# Antibody variants against an Rrf2 family transcriptional regulator

Our target was an Rrf2 family transcriptional regulator, one of a group of bacterial DNA-binding proteins. The site lay across helices and adjoining loops in the latter half of its sequence.

Target sequence: MKLTKHTDYALRILMYAALQPEGQLLSIQEVTDTYDLSRNHVMKIVQKLGHEGYLKTLRGKGGGFTLGKPPEAINLGELVLCMETTMKVVECEQPMCRISPGCELKGVLAEAVAAFMAVLNRYSLADLIGNRKELIKLLAIA

The binder was an antibody Fv, which began as follows: VH: QVQLQESGPGLVKPSQTLSLTCSFSGFSLSDRSNFVGWIRQPSGKGLEWLAHISDFYPTEYNPSLKSRLTISKDTSKNQVSLKITSVTAADTAVYFCAHISMFFYYFKYWGQGTLVTVSS VL: DIQMTQSTSSLSASVGDRVTITCRASQSVGTGLNWYQQKPGKAVKLLIYYASILQSGVPSRFSGSGSGTDYTLTISSLQQEDFATYFCQQSRYLPFTFGQGTKLEIK

Structure prediction before any mutation:
């Protein structure tokens, strides 16, 4: 099972935002510098996260964004679903799978994905940043 | 408005199967965010989670009751059922069904409960 | 299985008092901790989920705090309708488990 870069970036951006002092505005540049990430990808992900309410984007005062929900209210299962276009493990339709119609393998793998998501539903962003002191030091947050 | 209501036999003899039904309204299991679960409370004692079921996630059971539990659903009828086989006096309790949120698995809405007594 | 312990089984208090009810987990459950209110003959009511988030429609005098293993439910100014039994419950690990309850009685 492999999550997309979009989901990985979203998690990193949200973790970084959650570790900031309350009310601290973040810029795209700060995030790209901290994680050594593509600016274009970060911009697109910030836009999507802002649209979905995970970030609050602000204009006019230097621009920037903050966390849009408390970290404890950000469910990991919901976030992964939001960022992933598909959670397919087997590509029976692309390229065409010879056994696609009536394939029991597709059903078994769908069950496995459901179990994976059910675990994530028990965790929040707050659970990922439980070691705040260590994470702040590692990410060079002032 | 979310409502859940339990129905059951009231009295069951030892070694028989206890069957309970939860009828609910105001939500559907066809929505990914919703589970229905069963919790019981013996007289003067704490609450014990038994099982939960959904349309989109694995069914889960309390391992302490192992293979005695079966939870099932009829999504179109907004009903969930629980069976407990080989009951004993220890199964005497008030039984609740509850809506459980996919969002952190908290028990958001509860029924009023139905008393089941296991007695010879 | 994770044991949830509410060391106080009963508290007596008066209307207007500040009341704190405690809950301890046998191992860390992070913020996966919920609080419920139970009154005789009524459906159980969710008060606080995920340690500190107030459920919609619950009065603001209720608050929750804690993480890891130690949690509290606080009622800032007790009202007549708040006399009930209060349970904590962890939802981090299966099986989900509940505290024994703390009964809050009128003095």
């Amino acid at each position: 099972m492999k999550l997309t870069k979009h989901t990985d970036y979203a998690l990193r951006i949200l973790m970084y935002a959650a570790l900031q002092p309350e009310g601290q505005l973040l810029s795209i540049q700060e995030v790209t510098d901290t994680y050594d990430l593509s600016r274009n990808h970060v911009m697109k992900i910030v836009q999507k996260l802002g649209h979905e309410g995970y970030l609050k984007t602000l204009r006019g005062k230097g621009g920037g964004f903050t966390l849009g929900k408390p970290p404890e209210a950000i469910n990991l299962g919901e976030l992964v679903l939001c960022m992933e276009t598909t959670m397919k493990v087997v590509e029976c339709e692309q390229p065409m799978c010879r056994i696609s119609p009536g394939c029991e393998l597709k059903g078994v793998l769908a069950e496995a994905v459901a179990a994976f998501m059910a675990v994530l539903n028990r965790y929040s962003l707050a659970d990922l940043i439980g070691n705040r002191k260590e994470l702040i030091k590692l990410l060079a947050i002032a | 408005q979310v409502q859940l209501q339990e129905s059951g036999p009231g009295l069951v003899k030892p070694s028989q199967t206890l069957s309970l039904t939860c009828s609910f309204s105001g939500f559907s299991l066809s929505d990914r965010s919703n589970f229905v679960g069963w919790i019981r409370q013996p007289s003067g004692k704490g609450l014990e989670w038994l099982a939960h079921i959904s349309d989109f996630y694995p069914t889960e059971y309390n391992p302490s009751l192992k293979s005695r539990l079966t939870i099932s659903k009829d999504t179109s009828k907004n009903q969930v059922s629980l069976k407990i086989t080989s009951v004993t006096a220890a199964d005497t309790a008030v039984y609740f069904c509850a809506h459980i949120s996919m969002f952190f698995y908290y028990f958001k809405y509860w029924g009023q409960g139905t008393l089941v007594t296991v007695s010879s | 299985d994770i044991q949830m312990t509410q060391s106080t089984s009963s508290l007596s208090a008066s209307v207007g008092d500040r009341v704190t009810i405690t809950c301890r987990a046998s191992q860390s459950v992070g913020t996966g901790l919920n609080w419920y209110q139970q009154k005789p003959g009524k459906a159980v009511k969710l008060l606080i989920y995920y340690a500190s988030i107030l459920q919609s429609g619950v009065p603001s005098r209720f608050s929750g705090s804690g993480s890891g293993t130690d949690y509290t439910l606080t009622i800032s100014s007790l009202q007549q309708e708040d006399f009930a039994t209060y349970f904590c419950q962890q939802s981090r690990y299966l099986p989900f488990t509940f505290g024994q309850g703390t009964k809050l009685e009128i003095k």

All the structures and outcomes here came from computation, and none was measured. Numbering is sequential along each chain. I will call antibody residues heavy or light, and the best variant so far the working design.

## 1. Heavy M102L/F104G

Heavy M102L/F104G gave a large predicted loss against the start. Heavy M102 had rested on target N121, while heavy F104 made a backbone-to-backbone hydrogen bond with that residue and lay against target A73, N75, R122, Y123 and S124. The variant could not be placed reliably. Glycine may have loosened this CDR-H3 loop, but the trial did not separate the changes.

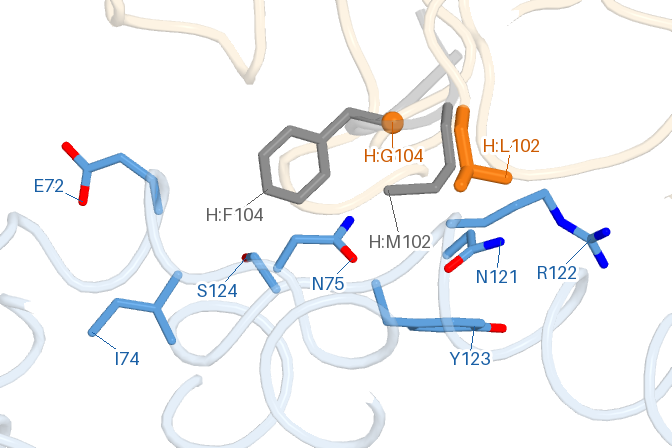
Heavy M102L/F104G, with old side chains gray, new ones orange and target residues, including N75, N121 and Y123, blue. The close-ups each come from a single predicted structure, whose polar contacts are dashed; the description keeps to bonds found in a majority of the models.

## 2. Heavy Y105V and light Y93A

The calculation strongly disfavored heavy Y105V with light Y93A. Heavy Y105 had hydrogen-bonded to target N121 and the A118 backbone, and leaned on N121 and R122. Light Y93 had only grazed target R122 and Y123. No dependable complex emerged. I suspect the heavy change, since valine lacks tyrosine's reach and hydroxyl, though it was never tried alone.

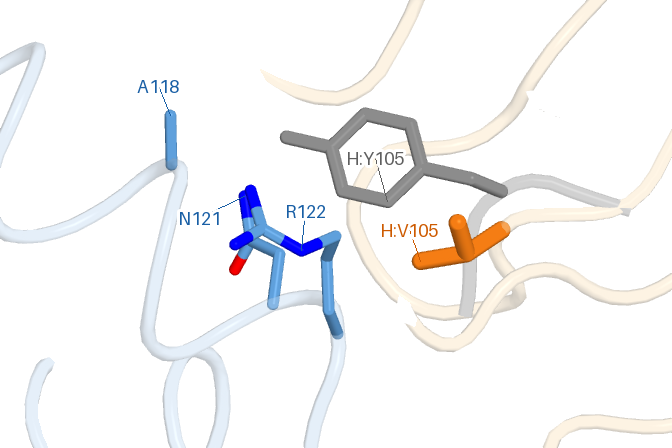
Heavy Y105V, overlaid on the earlier pose beside target A118, N121 and R122.

## 3. Heavy P58E/Y105K

Heavy P58E/Y105K produced a large predicted loss. Heavy P58 had sat against target A114 and A115, with heavy Y105 farther along that helical stretch. The variant's placement was uncertain. Both changes brought charge toward an alanine-rich surface, which plausibly offered little compensation for shedding water.

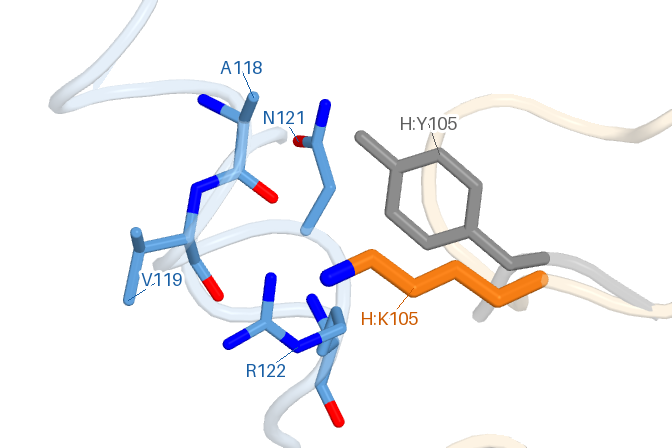
Heavy Y105K, superimposed on the earlier pose near target A118, V119, N121 and R122.

## 4. Heavy M102E and light S91A

Next came heavy M102E with light S91A, strongly disfavored by the calculation. Heavy M102 had lain against target N121, whereas light S91 hardly reached target R122. Burying a glutamate could have been costly, but without a trustworthy model of this double change, that remained a guess.

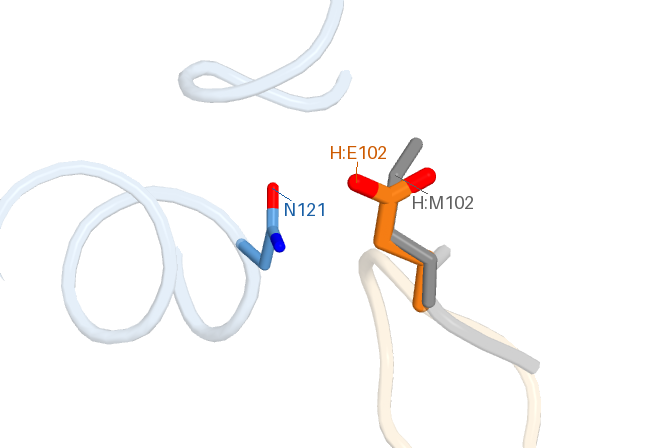
Heavy M102E, placed on the earlier pose beside target N121.

## 5. Heavy R32Y

Heavy R32Y alone was a predicted loss. The arginine had merely brushed target L81, and the tyrosine variant had no reliable placement. So faint a contact did not explain the result. The start remained our working design.

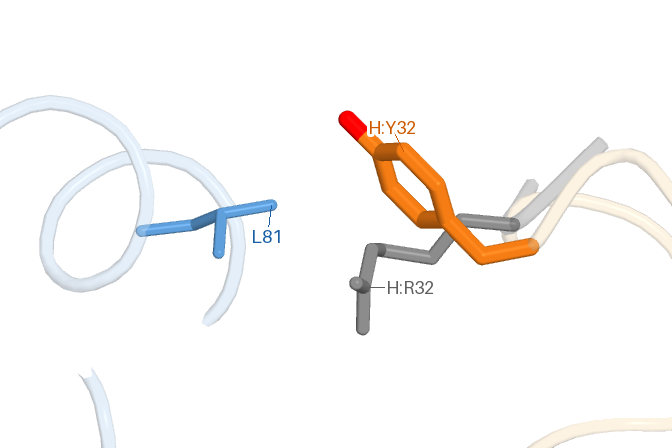
Heavy R32Y near target L81.

## 6. Light T31L/Y50N

Light T31L/Y50N was favored by the calculation and became the working design. Light T31 had skimmed target S124 and D127; the leucine settled against target A126, and its backbone hydrogen-bonded to D127. Light Y50 had rested on target E72, and the smaller asparagine instead hydrogen-bonded to that residue's backbone. Added nonpolar contact, better polar pairing or both may have helped.

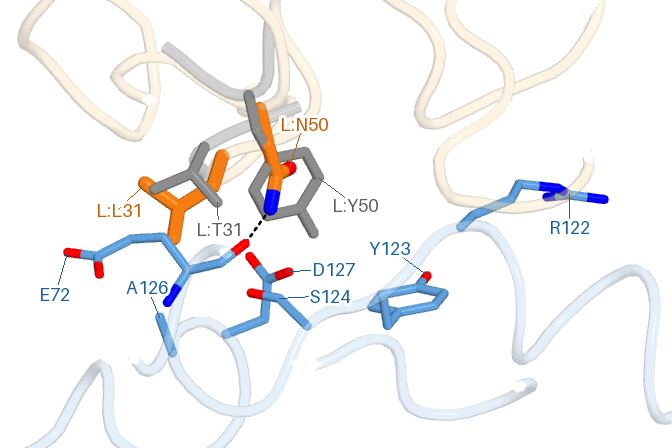
Light T31L/Y50N, with target residues including E72, A126 and D127.

## 7. Heavy F104G

Against this new working design, heavy F104G registered a predicted loss. Glycine kept the backbone hydrogen bond with target N121 but gave up the packing on target A73, N75, Y123 and S124. Heavy R32 gained contact with target L81, apparently too little to compensate in this setting.

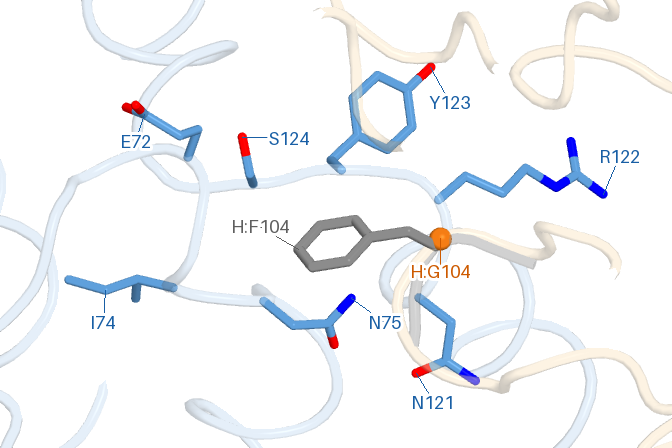
Heavy F104G among target residues including N75, N121, Y123 and S124.

## 8. Heavy F56I

The calculation was indifferent to heavy F56I, so it was not kept. Either side chain only grazed target A114, suggesting a peripheral position. Heavy F104 lost its contact with target A73 at no evident cost.

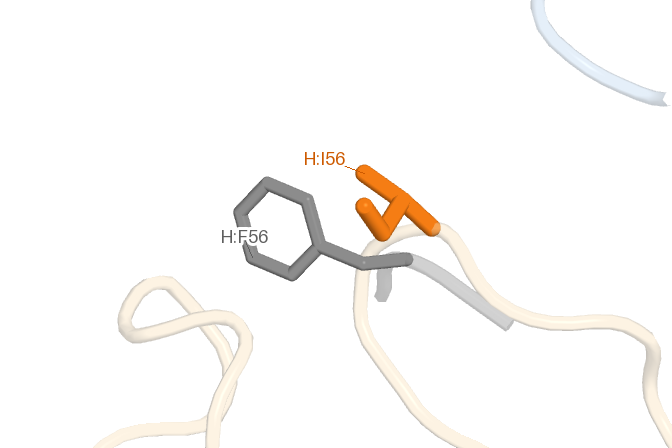
Heavy F56I, with no target residue near enough to draw.

## 9. Heavy F35G

Heavy F35G delivered a large predicted gain and joined the working design. Notice that neither residue steadily touched the target. The differences lay elsewhere: heavy R32 now packed against target L81, heavy Y57 reached target N121, and heavy M102 traded its packing on N121 for a hydrogen bond from its own backbone. My inference is that removing a bulky ring let neighboring loops settle more comfortably.

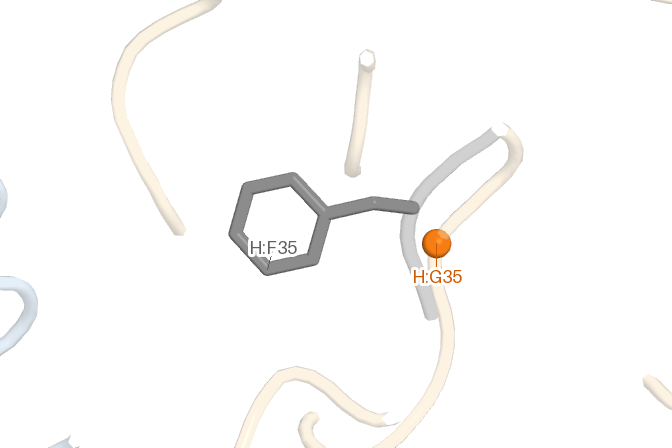
Heavy F35G, with no target residue within drawing range.

## 10. Heavy F103H and light G30N

Heavy F103H with light G30N was disfavored by the calculation. Heavy F103 had spanned target N75, E78, L81 and N121, while histidine retained only N75 and E78. Light position 30 scarcely met target D127 before or after. The smaller, more polar ring therefore seemed the likelier cause.

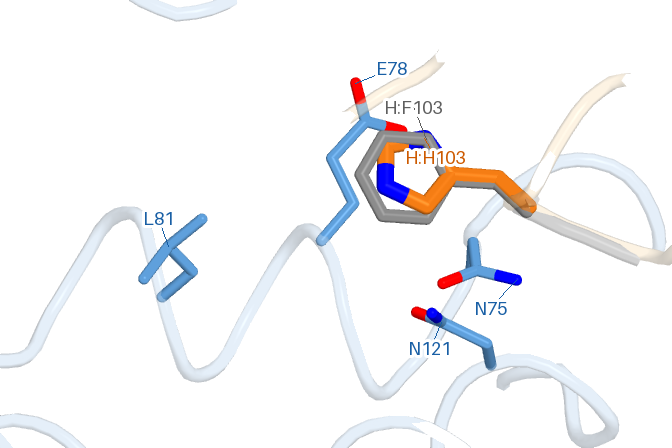
Heavy F103H beside target N75, E78, L81 and N121.

## 11. Heavy M102Q/F104I

With heavy M102Q/F104I, the predicted loss was large. Both positions kept their backbone hydrogen bonds to target N121, and isoleucine still met target Y123 and S124, but no longer A73 or N75. Elsewhere, heavy Y57 lost a hydrogen bond to target N121, heavy F103 left target L81, and light I53 left target A73. The pair may have shifted the whole loop's seating.

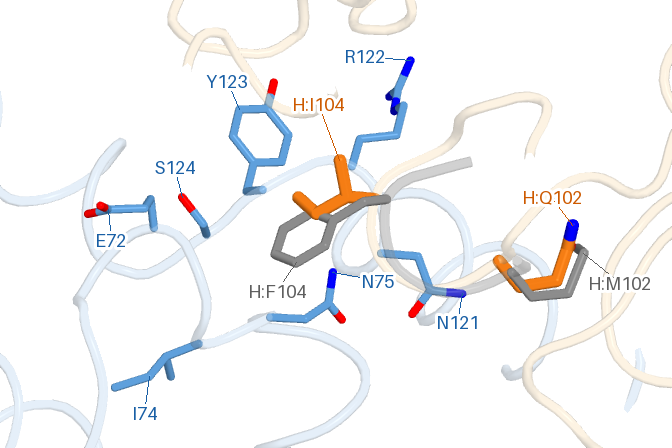
Heavy M102Q/F104I, with target residues including N75, N121, Y123 and S124.

## 12. Light R92V

Light R92V was strongly disfavored by the calculation. The arginine had formed a salt bridge with target D127, lain against Y123 and hydrogen-bonded through its backbone to R122. The variant yielded no convincing complex. Valine is short and uncharged, so this single change suggested that reach, positive charge or both mattered here.

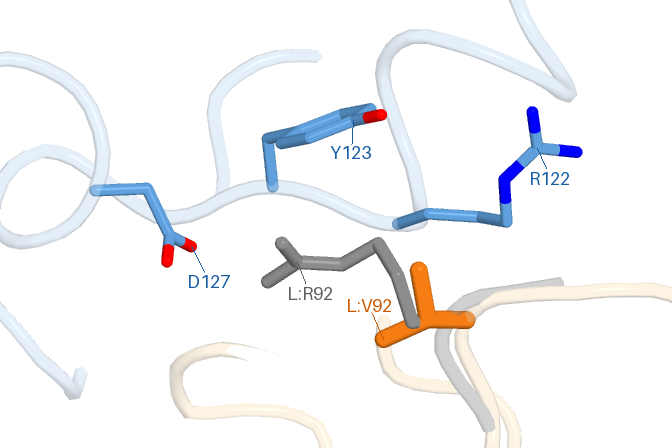
Light R92V, overlaid on the earlier pose beside target R122, Y123 and D127.

## 13. Heavy F104G and light R92E

Combining heavy F104G with light R92E brought a large predicted loss. The new contacts could not be modelled reliably. Glutamate would face the like-charged target D127, presumably replacing attraction with repulsion, although losing the heavy ring's packing could have contributed.

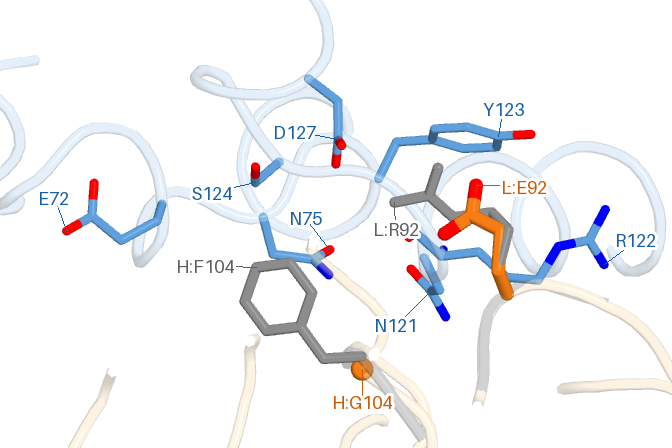
Heavy F104G and light R92E, set on the earlier pose near target residues including N121, Y123 and D127.

## 14. Heavy F104G

Heavy F104G, now alongside heavy G35, was neutral in the calculation and was not adopted. As in trial 7, the ring's packing vanished and the backbone bond to target N121 survived; here light I53 also lost target A73. The contacts did not explain the milder outcome. Perhaps the interface depended less on this ring after heavy F35G.

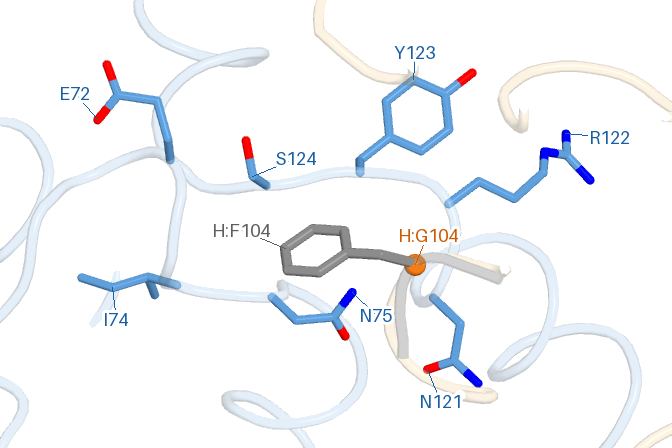
Heavy F104G beside target residues including E72, N75, N121 and Y123.

## 15. Heavy R32W/F103Y

For heavy R32W/F103Y, we saw a large predicted loss. Both original residues had touched target L81, with heavy F103 also covering target N75, E78 and N121. The variant found no credible placement. Larger side chains may have crowded this patch, though neither change was isolated.

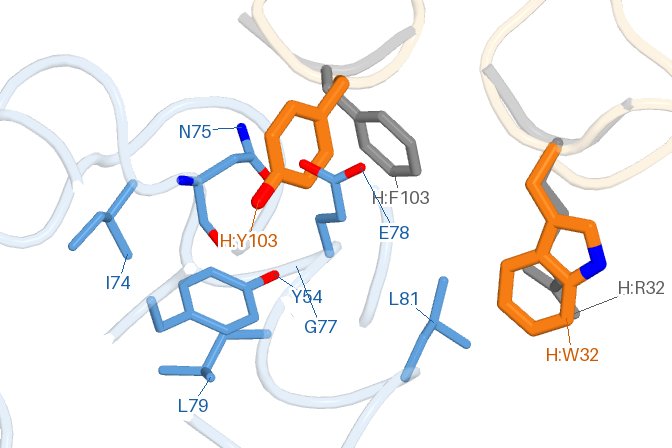
Heavy R32W/F103Y, superimposed on the earlier pose near target residues including N75, E78 and L81.

## What this target wanted

The best design carried heavy F35G and light T31L/Y50N. It showed a large predicted gain over the start, with moderate confidence in its modelled interface.

Final sequence: VH: QVQLQESGPGLVKPSQTLSLTCSFSGFSLSDRSNGVGWIRQPSGKGLEWLAHISDFYPTEYNPSLKSRLTISKDTSKNQVSLKITSVTAADTAVYFCAHISMFFYYFKYWGQGTLVTVSS VL: DIQMTQSTSSLSASVGDRVTITCRASQSVGLGLNWYQQKPGKAVKLLIYNASILQSGVPSRFSGSGSGTDYTLTISSLQQEDFATYFCQQSRYLPFTFGQGTKLEIK

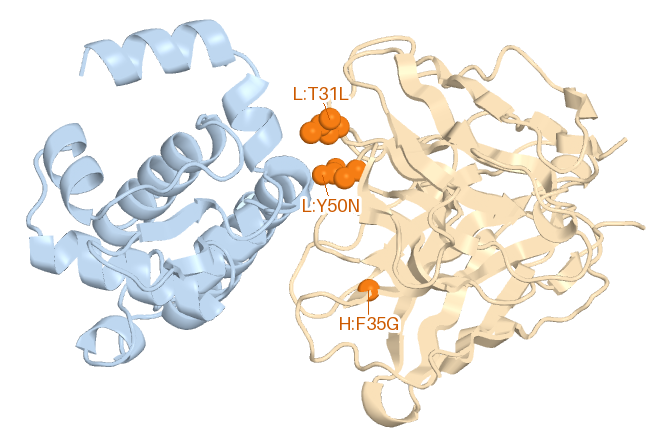
The whole final complex, with the target pale blue, the binder pale orange and side chains differing from the start as orange spheres.

So what should you take away? The predictions favored an interface centered on target N121, held by the backbones of heavy M102 and F104 and flanked by tyrosines at heavy 57 and 105. They favored uncharged heavy P58 against the target's alanines, phenylalanine at heavy 103 and arginine at heavy 32 beside target L81, and a long, positive side chain at light 92 facing target D127. Glycine at heavy 35 apparently helped indirectly, and light L31 and N50 were favored as a pair. The value of the heavy F104 ring depended on its surroundings.

The predictions argued against removing the light R92 salt bridge or putting an aromatic ring at heavy 32. With less certainty, because those changes came in pairs, they also argued against replacing heavy M102, F103 or Y105, and against bringing charge onto the target's alanine-rich helix.